Side-chain replacements in a minibinder for the antitoxin EndoAI

The target is the CopG family transcriptional regulator and antitoxin EndoAI, or possibly one domain of it: MARTTKVIGFSLPPDIYNQVVDLAKDEGKSKSELFRDMVRVYQEYIEEQRWAKISKWGAETARRLGIKSEEDLDKFLNEA

The starting binder is: MSLDEALAEAERIAETSSDPEAPKKYAGLLLKYSFAYEKGEFKSTSAQSEALKNDLEEYIAEFGQ

This is the structural model for those sequences.
């Protein structure tokens, strides 16, 4: 018996449930396979959103500090 | 700790530390990764996120508490 598998359960609104069933069918997947894929895709989405925020913060910060190039960044990081 | 937790803790340290190097190094660290992200230097944002997390953990160890 495998001991690495855990069970998660939850209720869904009927419309969402039907969407999950239809998508699993369209993709040729079990609901479990679909759920694992959805978790992976959502984690990628969250990660991309985080990096978009970091990029925006970096652009604003670079402007404030007068850092316009990687050469400027190297100087900034290496100053005592 | 997670990347989100490391980012939050590092930001808190940068905002509250009396050491002027803390905010400078935090900004430098995020700028380094912001430039790398914009250039597409990693094939995977997961790899870049792990690298940033590790660097943030070092930052927290240096300037934390």
């Amino acid at each position: 018996m495998a001991r690495t598998t855990k069970v998660i359960g939850f209720s869904l609104p009927p419309d969402i449930y039907n969407q999950v069933v239809d998508l699993a069918k369209d993709e040729g997947k079990s609901k479990s396979e679909l759920f694992r894929d959805m978790v992976r895709v959502y984690q990628e989405y969250i990660e991309e959103q985080r990096w978009a925020k970091i990029s925006k913060w970096g652009a604003e910060t670079a402007r404030r500090l007068g850092i316009k190039s990687e050469e400027d960044l190297d100087k900034f990081l290496n100053e005592a | 700790m997670s990347l989100d937790e490391a980012l939050a803790e590092a930001e808190r340290i940068a905002e509250t530390s009396s050491d002027p190097e803390a905010p400078k190094k935090y900004a430098g660290l995020l700028l380094k990764y912001s430039f790398a992200y914009e250039k597409g230097e990693f094939k995977s944002t997961s790899a870049q996120s792990e690298a940033l997390k590790n660097d943030l953990e070092e930052y927290i160890a240096e300037f934390g508490q």

All structures and binding outcomes here are computed predictions, not measurements.

Problem: Binder Leu3 rests against target Arg50, Leu7 grazes it, and Phe35 contacts target Ile67, Ser69, Glu70 and Leu73. What do Leu3Lys, Leu7Arg and Phe35Tyr do together?

Solution: They are predicted to impair binding, so the start remains the working design. No reliable bound arrangement emerges to explain why, though two new positive charges near target Arg50 may be repelled.

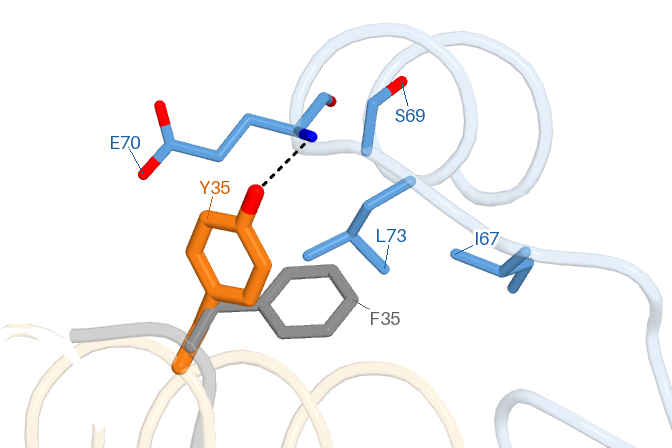
Phe35Tyr, with the old side chain gray, the new one orange, and target Ile67, Ser69, Glu70 and Leu73 blue. Only one of the repeated predictions is pictured each time, with dashes for its possible hydrogen bonds; the text counts only contacts that most of the models share.

Problem: Ser34, in the binder's second helix, lightly brushes target Ile54, Ser55, Gly58 and Ala59. Thr45, in its third, meets target Glu47 and Trp51. How do Ser34Thr and Thr45Leu fare?

Solution: Predicted affinity rises, and both enter the working design. Thr34 settles against target Ser55 and Gly58, and Leu45 adds target Glu48, although binder Glu38 loses its hydrogen bond to target Ser55. Either larger side chain may fill spare room.

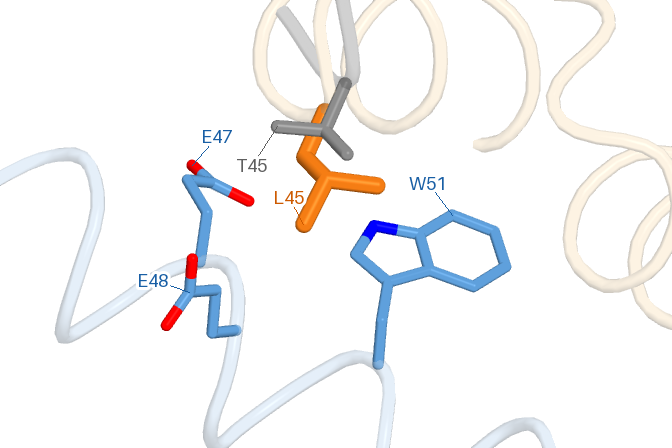
Thr45Leu beside target Glu47, Glu48 and Trp51.

Problem: Leu52, in the binder's third helix, leans on target Trp51. What follows from Leu52Phe?

Solution: The modelled interface improves, and Phe52 is kept. It reaches target Ile54 as well as Trp51, so the broad ring probably covers this hydrophobic patch more fully.

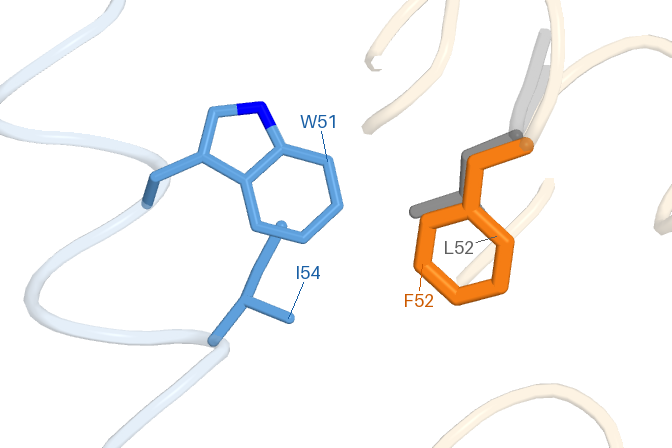
Leu52Phe with target Trp51 and Ile54.

Problem: Binder Leu30 lies against target Trp57 and Gly58, while binder Ser49 hydrogen-bonds to target Glu47 and Trp51. What about Leu30Val with Ser49Ala?

Solution: Predicted affinity falls far below that of the working design. Val30 only skims target Gly58, and Ala49 touches target Trp51 without either hydrogen bond. Shorter reach, the missing hydroxyl or both could be responsible.

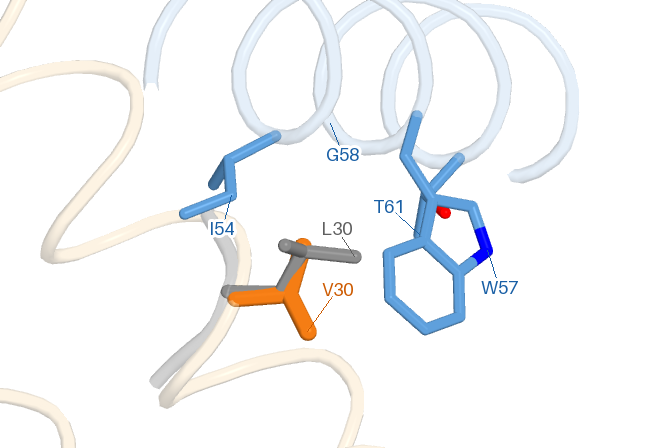
Leu30Val near target Ile54, Trp57, Gly58 and Thr61.

Problem: Asp4, in the binder's first helix, forms a salt bridge with target Arg50, and binder Tyr26 contacts target Trp57. How do Asp4Leu and Tyr26Phe compare?

Solution: The prediction is about level, and neither is adopted. Leu4 lies against target Arg50, and Phe26 still meets target Trp57. Nonpolar contact may offset the lost salt bridge.

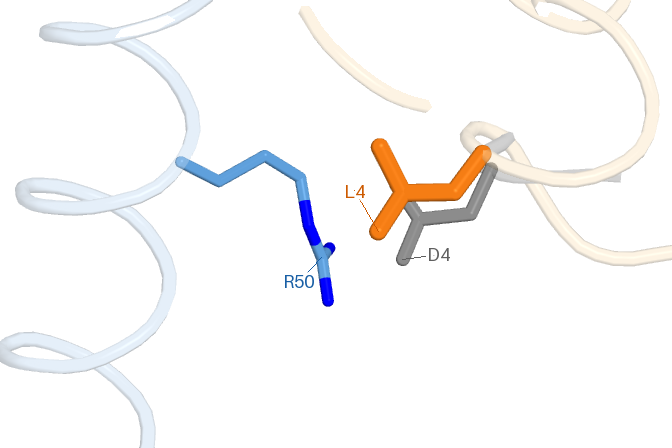
Asp4Leu beside target Arg50.

Problem: Phe35, in the binder's second helix, spans target loop residues Ile67, Lys68 and Ser69 and helical Glu70 and Leu73. What does Phe35Ile do?

Solution: It is expected to hurt, so Phe35 stays. Ile35 contacts only target Glu70. Isoleucine branches close to the backbone, a shape that may suit this site poorly.

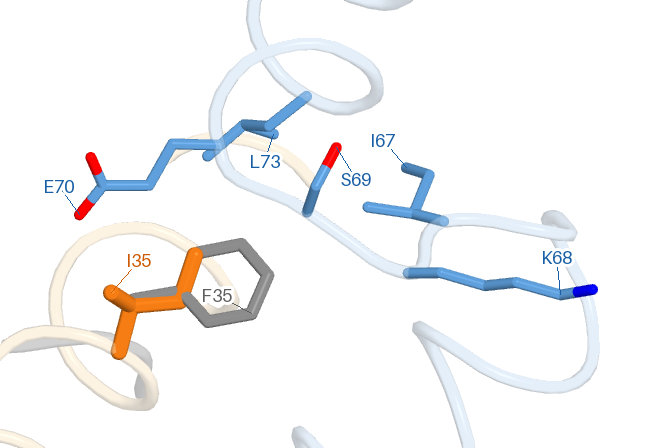
Phe35Ile with target Ile67 through Glu70 and Leu73.

Problem: Binder Lys24 hydrogen-bonds to the target backbone at Phe76, Leu77 and Glu79. Binder Asp4 pairs with target Arg50, and binder Tyr33 touches target Trp51. What comes of Asp4Tyr, Lys24Gln and Tyr33Phe?

Solution: The modelled interface deteriorates sharply, and the variant is dropped. Gln24 holds only target Phe76, Tyr4 meets target Arg50 without a salt bridge, and Phe33 stays on target Trp51. Lost polar contacts are a plausible cause, but no replacement is isolated.

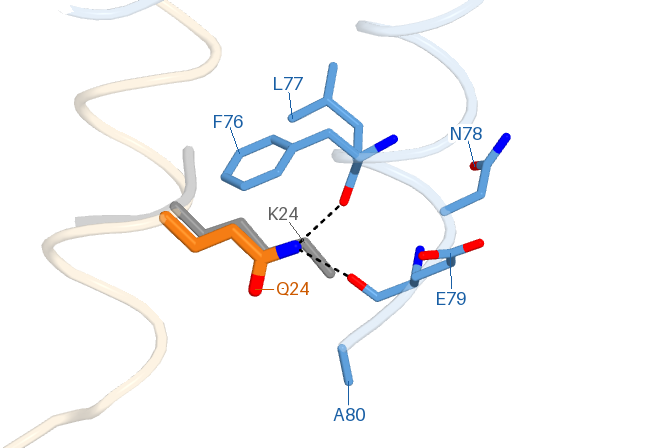
Lys24Gln alongside target Phe76 through Ala80.

Problem: Binder Phe52 covers target Trp51 and Ile54. How does Phe52Gln fare?

Solution: It comes out far behind in the prediction. Gln52 keeps target Trp51 but loses Ile54, and binder Thr34 parts from target Ser55. A polar amide seems a poor substitute for a ring on this nonpolar surface.

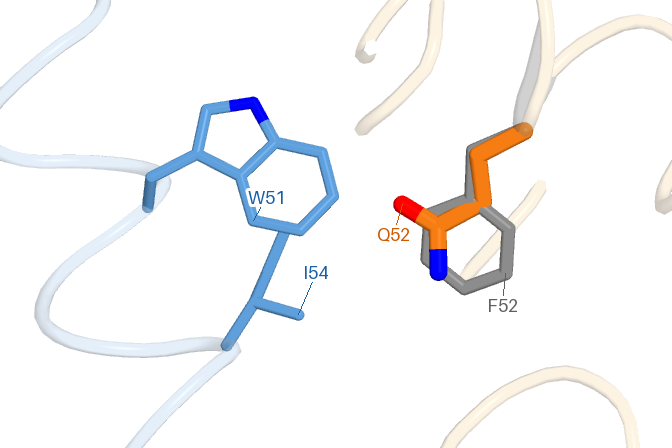
Phe52Gln with target Trp51 and Ile54.

Problem: Tyr26, in the binder's second helix, rests on target Trp57. What is the effect of Tyr26His?

Solution: Predicted binding is essentially unchanged, and Tyr26 stays. His26 also contacts target Trp57, suggesting that a smaller ring can serve.

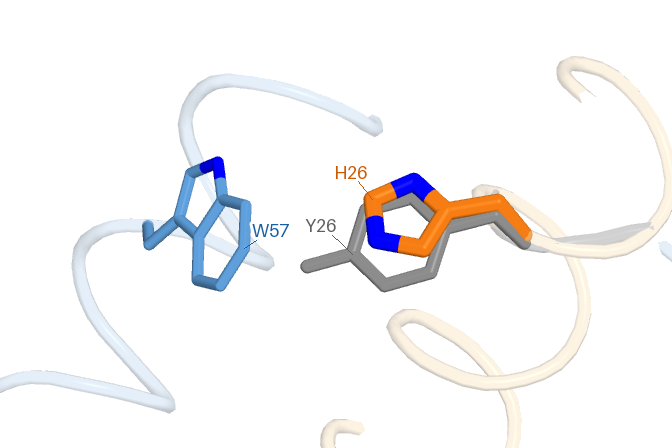
Tyr26His beside target Trp57.

Problem: Binder Leu30 touches target Trp57 and Gly58, binder Tyr33 meets target Trp51, and binder Phe35 covers target Ile67 through Glu70 and Leu73. What happens with Leu30Lys, Tyr33Trp and Phe35Tyr?

Solution: Predicted affinity falls, and none is kept. Lys30 gains a hydrogen bond to target Thr61 but sits near positively charged target Arg64. Trp33 retains target Trp51, while Tyr35 loses target Ile67 and Lys68. Repulsion or a changed fit at the loop may contribute.

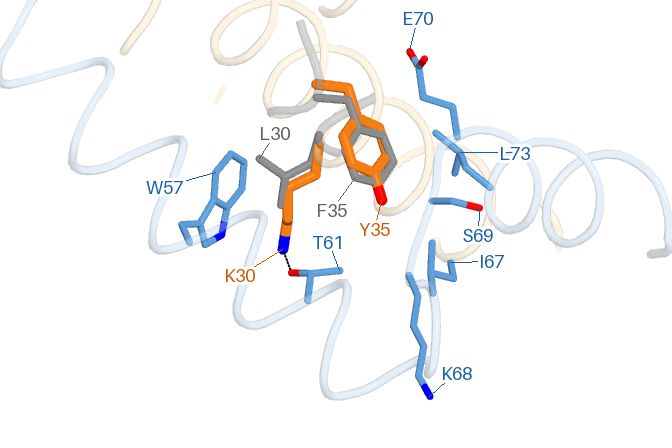
Phe35Tyr and Leu30Lys among target Trp57, Thr61, Ile67, Glu70 and Leu73.

Problem: Binder Tyr26 contacts target Trp57, and binder Leu45 contacts target Glu47, Glu48 and Trp51. Where do Tyr26Phe and Leu45Tyr rank?

Solution: They roughly tie with the working design in the prediction and are set aside. Those contacts persist, and the backbone of Tyr45 hydrogen-bonds to target Glu44, as does binder Ser46. Such bonds may merely replace bonds to water.

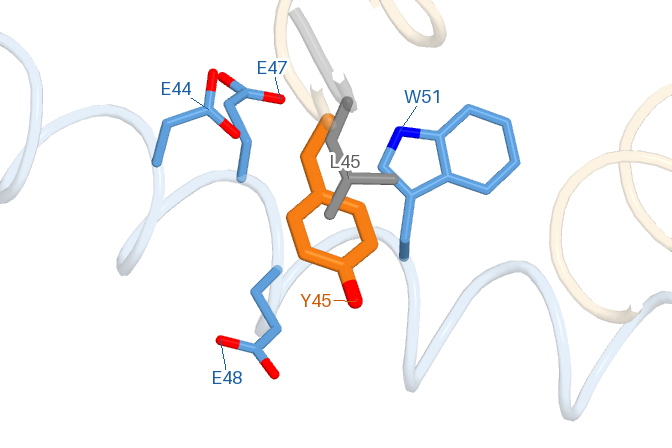
Leu45Tyr near target Glu44, Glu47, Glu48 and Trp51.

Problem: Binder Phe35 lies across target Ile67 through Glu70 and Leu73. What does Phe35Asp bring?

Solution: It is predicted to impair binding and is discarded. Asp35 rests only on target Leu73 and brings negative charge near target Glu70, which probably repels it. Binder Lys24 also loses its hydrogen bonds to target Phe76 and Leu77.

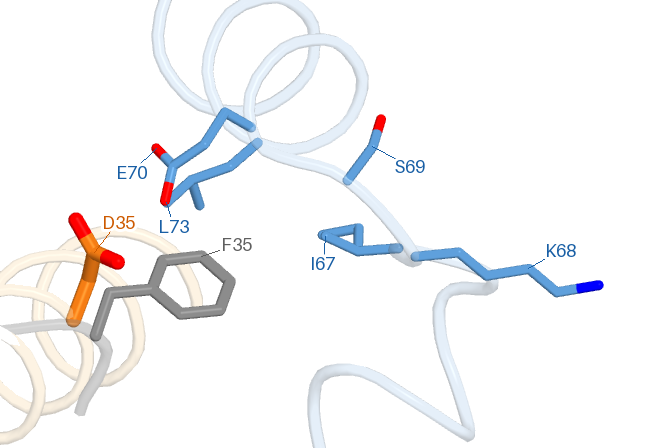
Phe35Asp with target Ile67 through Glu70 and Leu73.

Problem: Binder Asp4 pairs with target Arg50, binder Tyr26 touches target Trp57, and binder Ser49 hydrogen-bonds to target Glu47 and Trp51. How do Asp4Ala, Tyr26Ala and Ser49Asn fare?

Solution: The variant comes out behind the working design in the prediction. Asn49 preserves the hydrogen bonds, but neither alanine keeps a stable hold on the target. The trimmed side chains may explain the loss, though a cost from asparagine cannot be excluded.

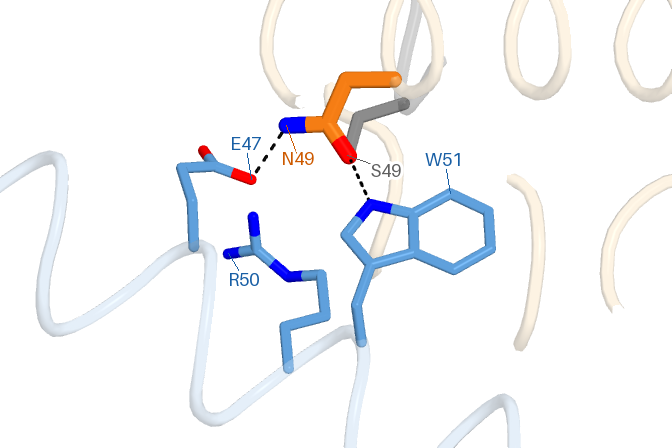
Ser49Asn beside target Glu47, Arg50 and Trp51.

Problem: Leu31, in the binder's second helix, nestles among target Gly58, Thr61, Ala62, Ile67 and Leu73. What does Leu31Ile do?

Solution: Predicted affinity holds about steady, and Leu31 stays. Ile31 keeps all these neighbours except target Gly58, so the pocket appears to accept either hydrophobic shape.

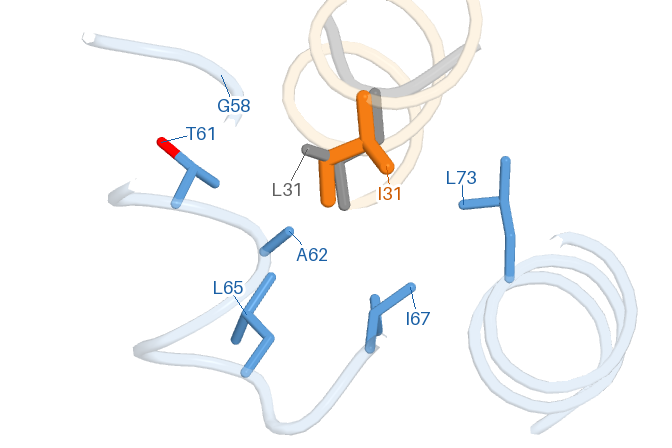
Leu31Ile among target Gly58, Thr61, Ala62, Leu65, Ile67 and Leu73.

Problem: Binder Leu31 occupies that same pocket beside target Ala62, Ile67 and Leu73. What about Leu31His?

Solution: It is expected to hurt greatly and is rejected. The modelled complex is too uncertain to assign contacts, but a rigid, polar ring plausibly fits badly in a largely nonpolar pocket.

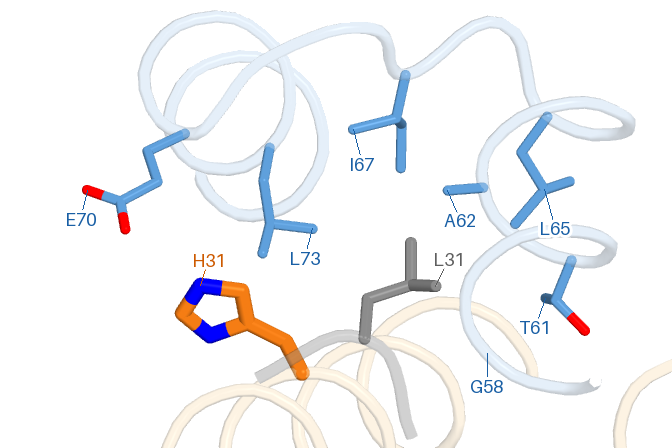
Leu31His among target Thr61, Ala62, Leu65, Ile67, Glu70 and Leu73.

Problem: Binder Lys25 has no consistent target contact, binder Tyr26 meets target Trp57, and binder Leu31 fills the pocket by target Ile67 and Leu73. What results from Lys25Ile, Tyr26Phe and Leu31Ile?

Solution: Together they are predicted to improve binding, and all join the working design. Ile25 grazes target Leu77, Phe26 retains target Trp57, and Ile31 sits against target Thr61, Ala62, Ile67 and Leu73. Binder Leu7 also reaches target Trp57. Leu31Ile alone and the earlier variants containing Tyr26Phe are neutral, which suggests a role for Ile25 or for the combination, but the contacts do not settle it.

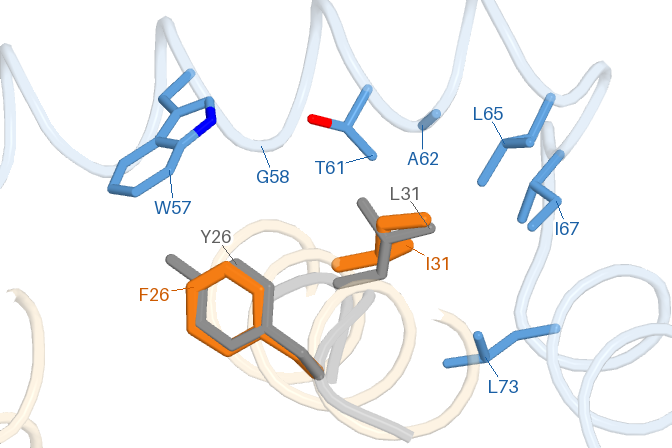
Leu31Ile and Tyr26Phe with target Trp57, Thr61, Ala62, Ile67 and Leu73.

Problem: Glu11, in the binder's first helix, touches target Trp57, and binder Phe35 contacts target Ile67, Ser69, Glu70 and Leu73. How do Glu11Val and Phe35Leu compare?

Solution: The prediction scarcely moves, and neither is adopted. Val11 stays on target Trp57, while Leu35 touches only target Glu70. Ile35 has the same reduced contact yet fares poorly, so contacts alone do not explain this. Leucine's shape may fit better, or Val11 may compensate.

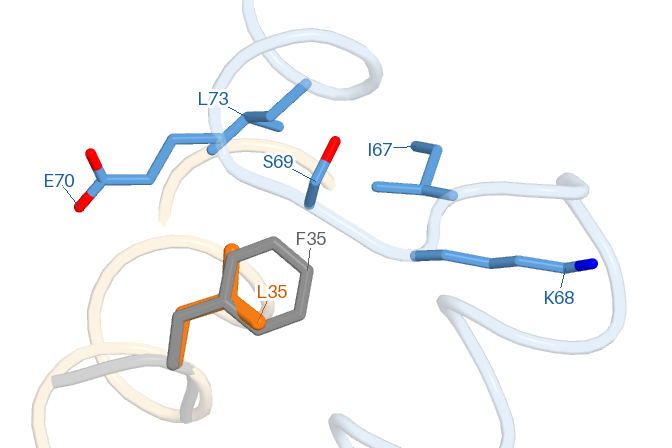
Phe35Leu with target Ile67 through Glu70 and Leu73.

The best design overall carries Lys25Ile, Tyr26Phe, Leu31Ile, Ser34Thr, Thr45Leu and Leu52Phe. It comes out far ahead of the start in the prediction, with a confidently modelled interface. Its sequence is: MSLDEALAEAERIAETSSDPEAPKIFAGLLIKYTFAYEKGEFKSLSAQSEAFKNDLEEYIAEFGQ

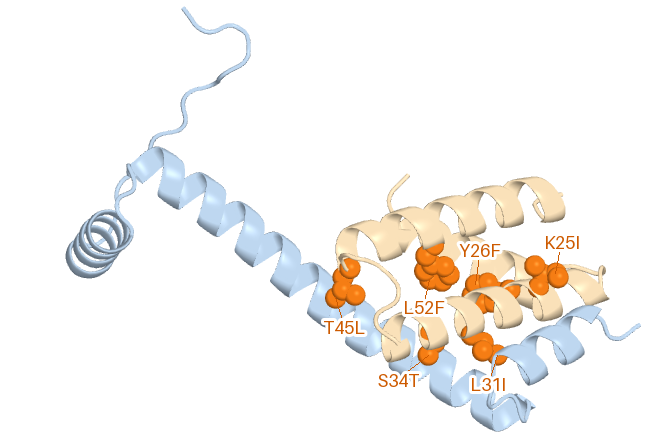
The whole final complex, with the target pale blue, the binder pale orange and side chains that differ from the start as orange spheres.

The predictions favor a binder that covers the target's Trp51, Ile54 and Trp57 and fills the pocket by its Ile67 and Leu73. Single replacements give the clearest guidance: phenylalanine at binder position 52, leucine or isoleucine at 31, and phenylalanine at 35. Combined replacements suggest that leucine may also serve at 35, and they support leucine at 30, threonine at 34, leucine or tyrosine at 45, a ring at 26 and perhaps isoleucine at 25. The favored designs also keep binder Lys24 bonded to the target backbone and binder Ser49 bonded to target Glu47 and Trp51.

The predictions disfavor glutamine at binder position 52, histidine at 31, and aspartate or isoleucine at 35. Less certainly, they argue against trimming the side chains at 26 and 30 until they lose target Trp57, and against placing positive charge near target Arg50 or Arg64.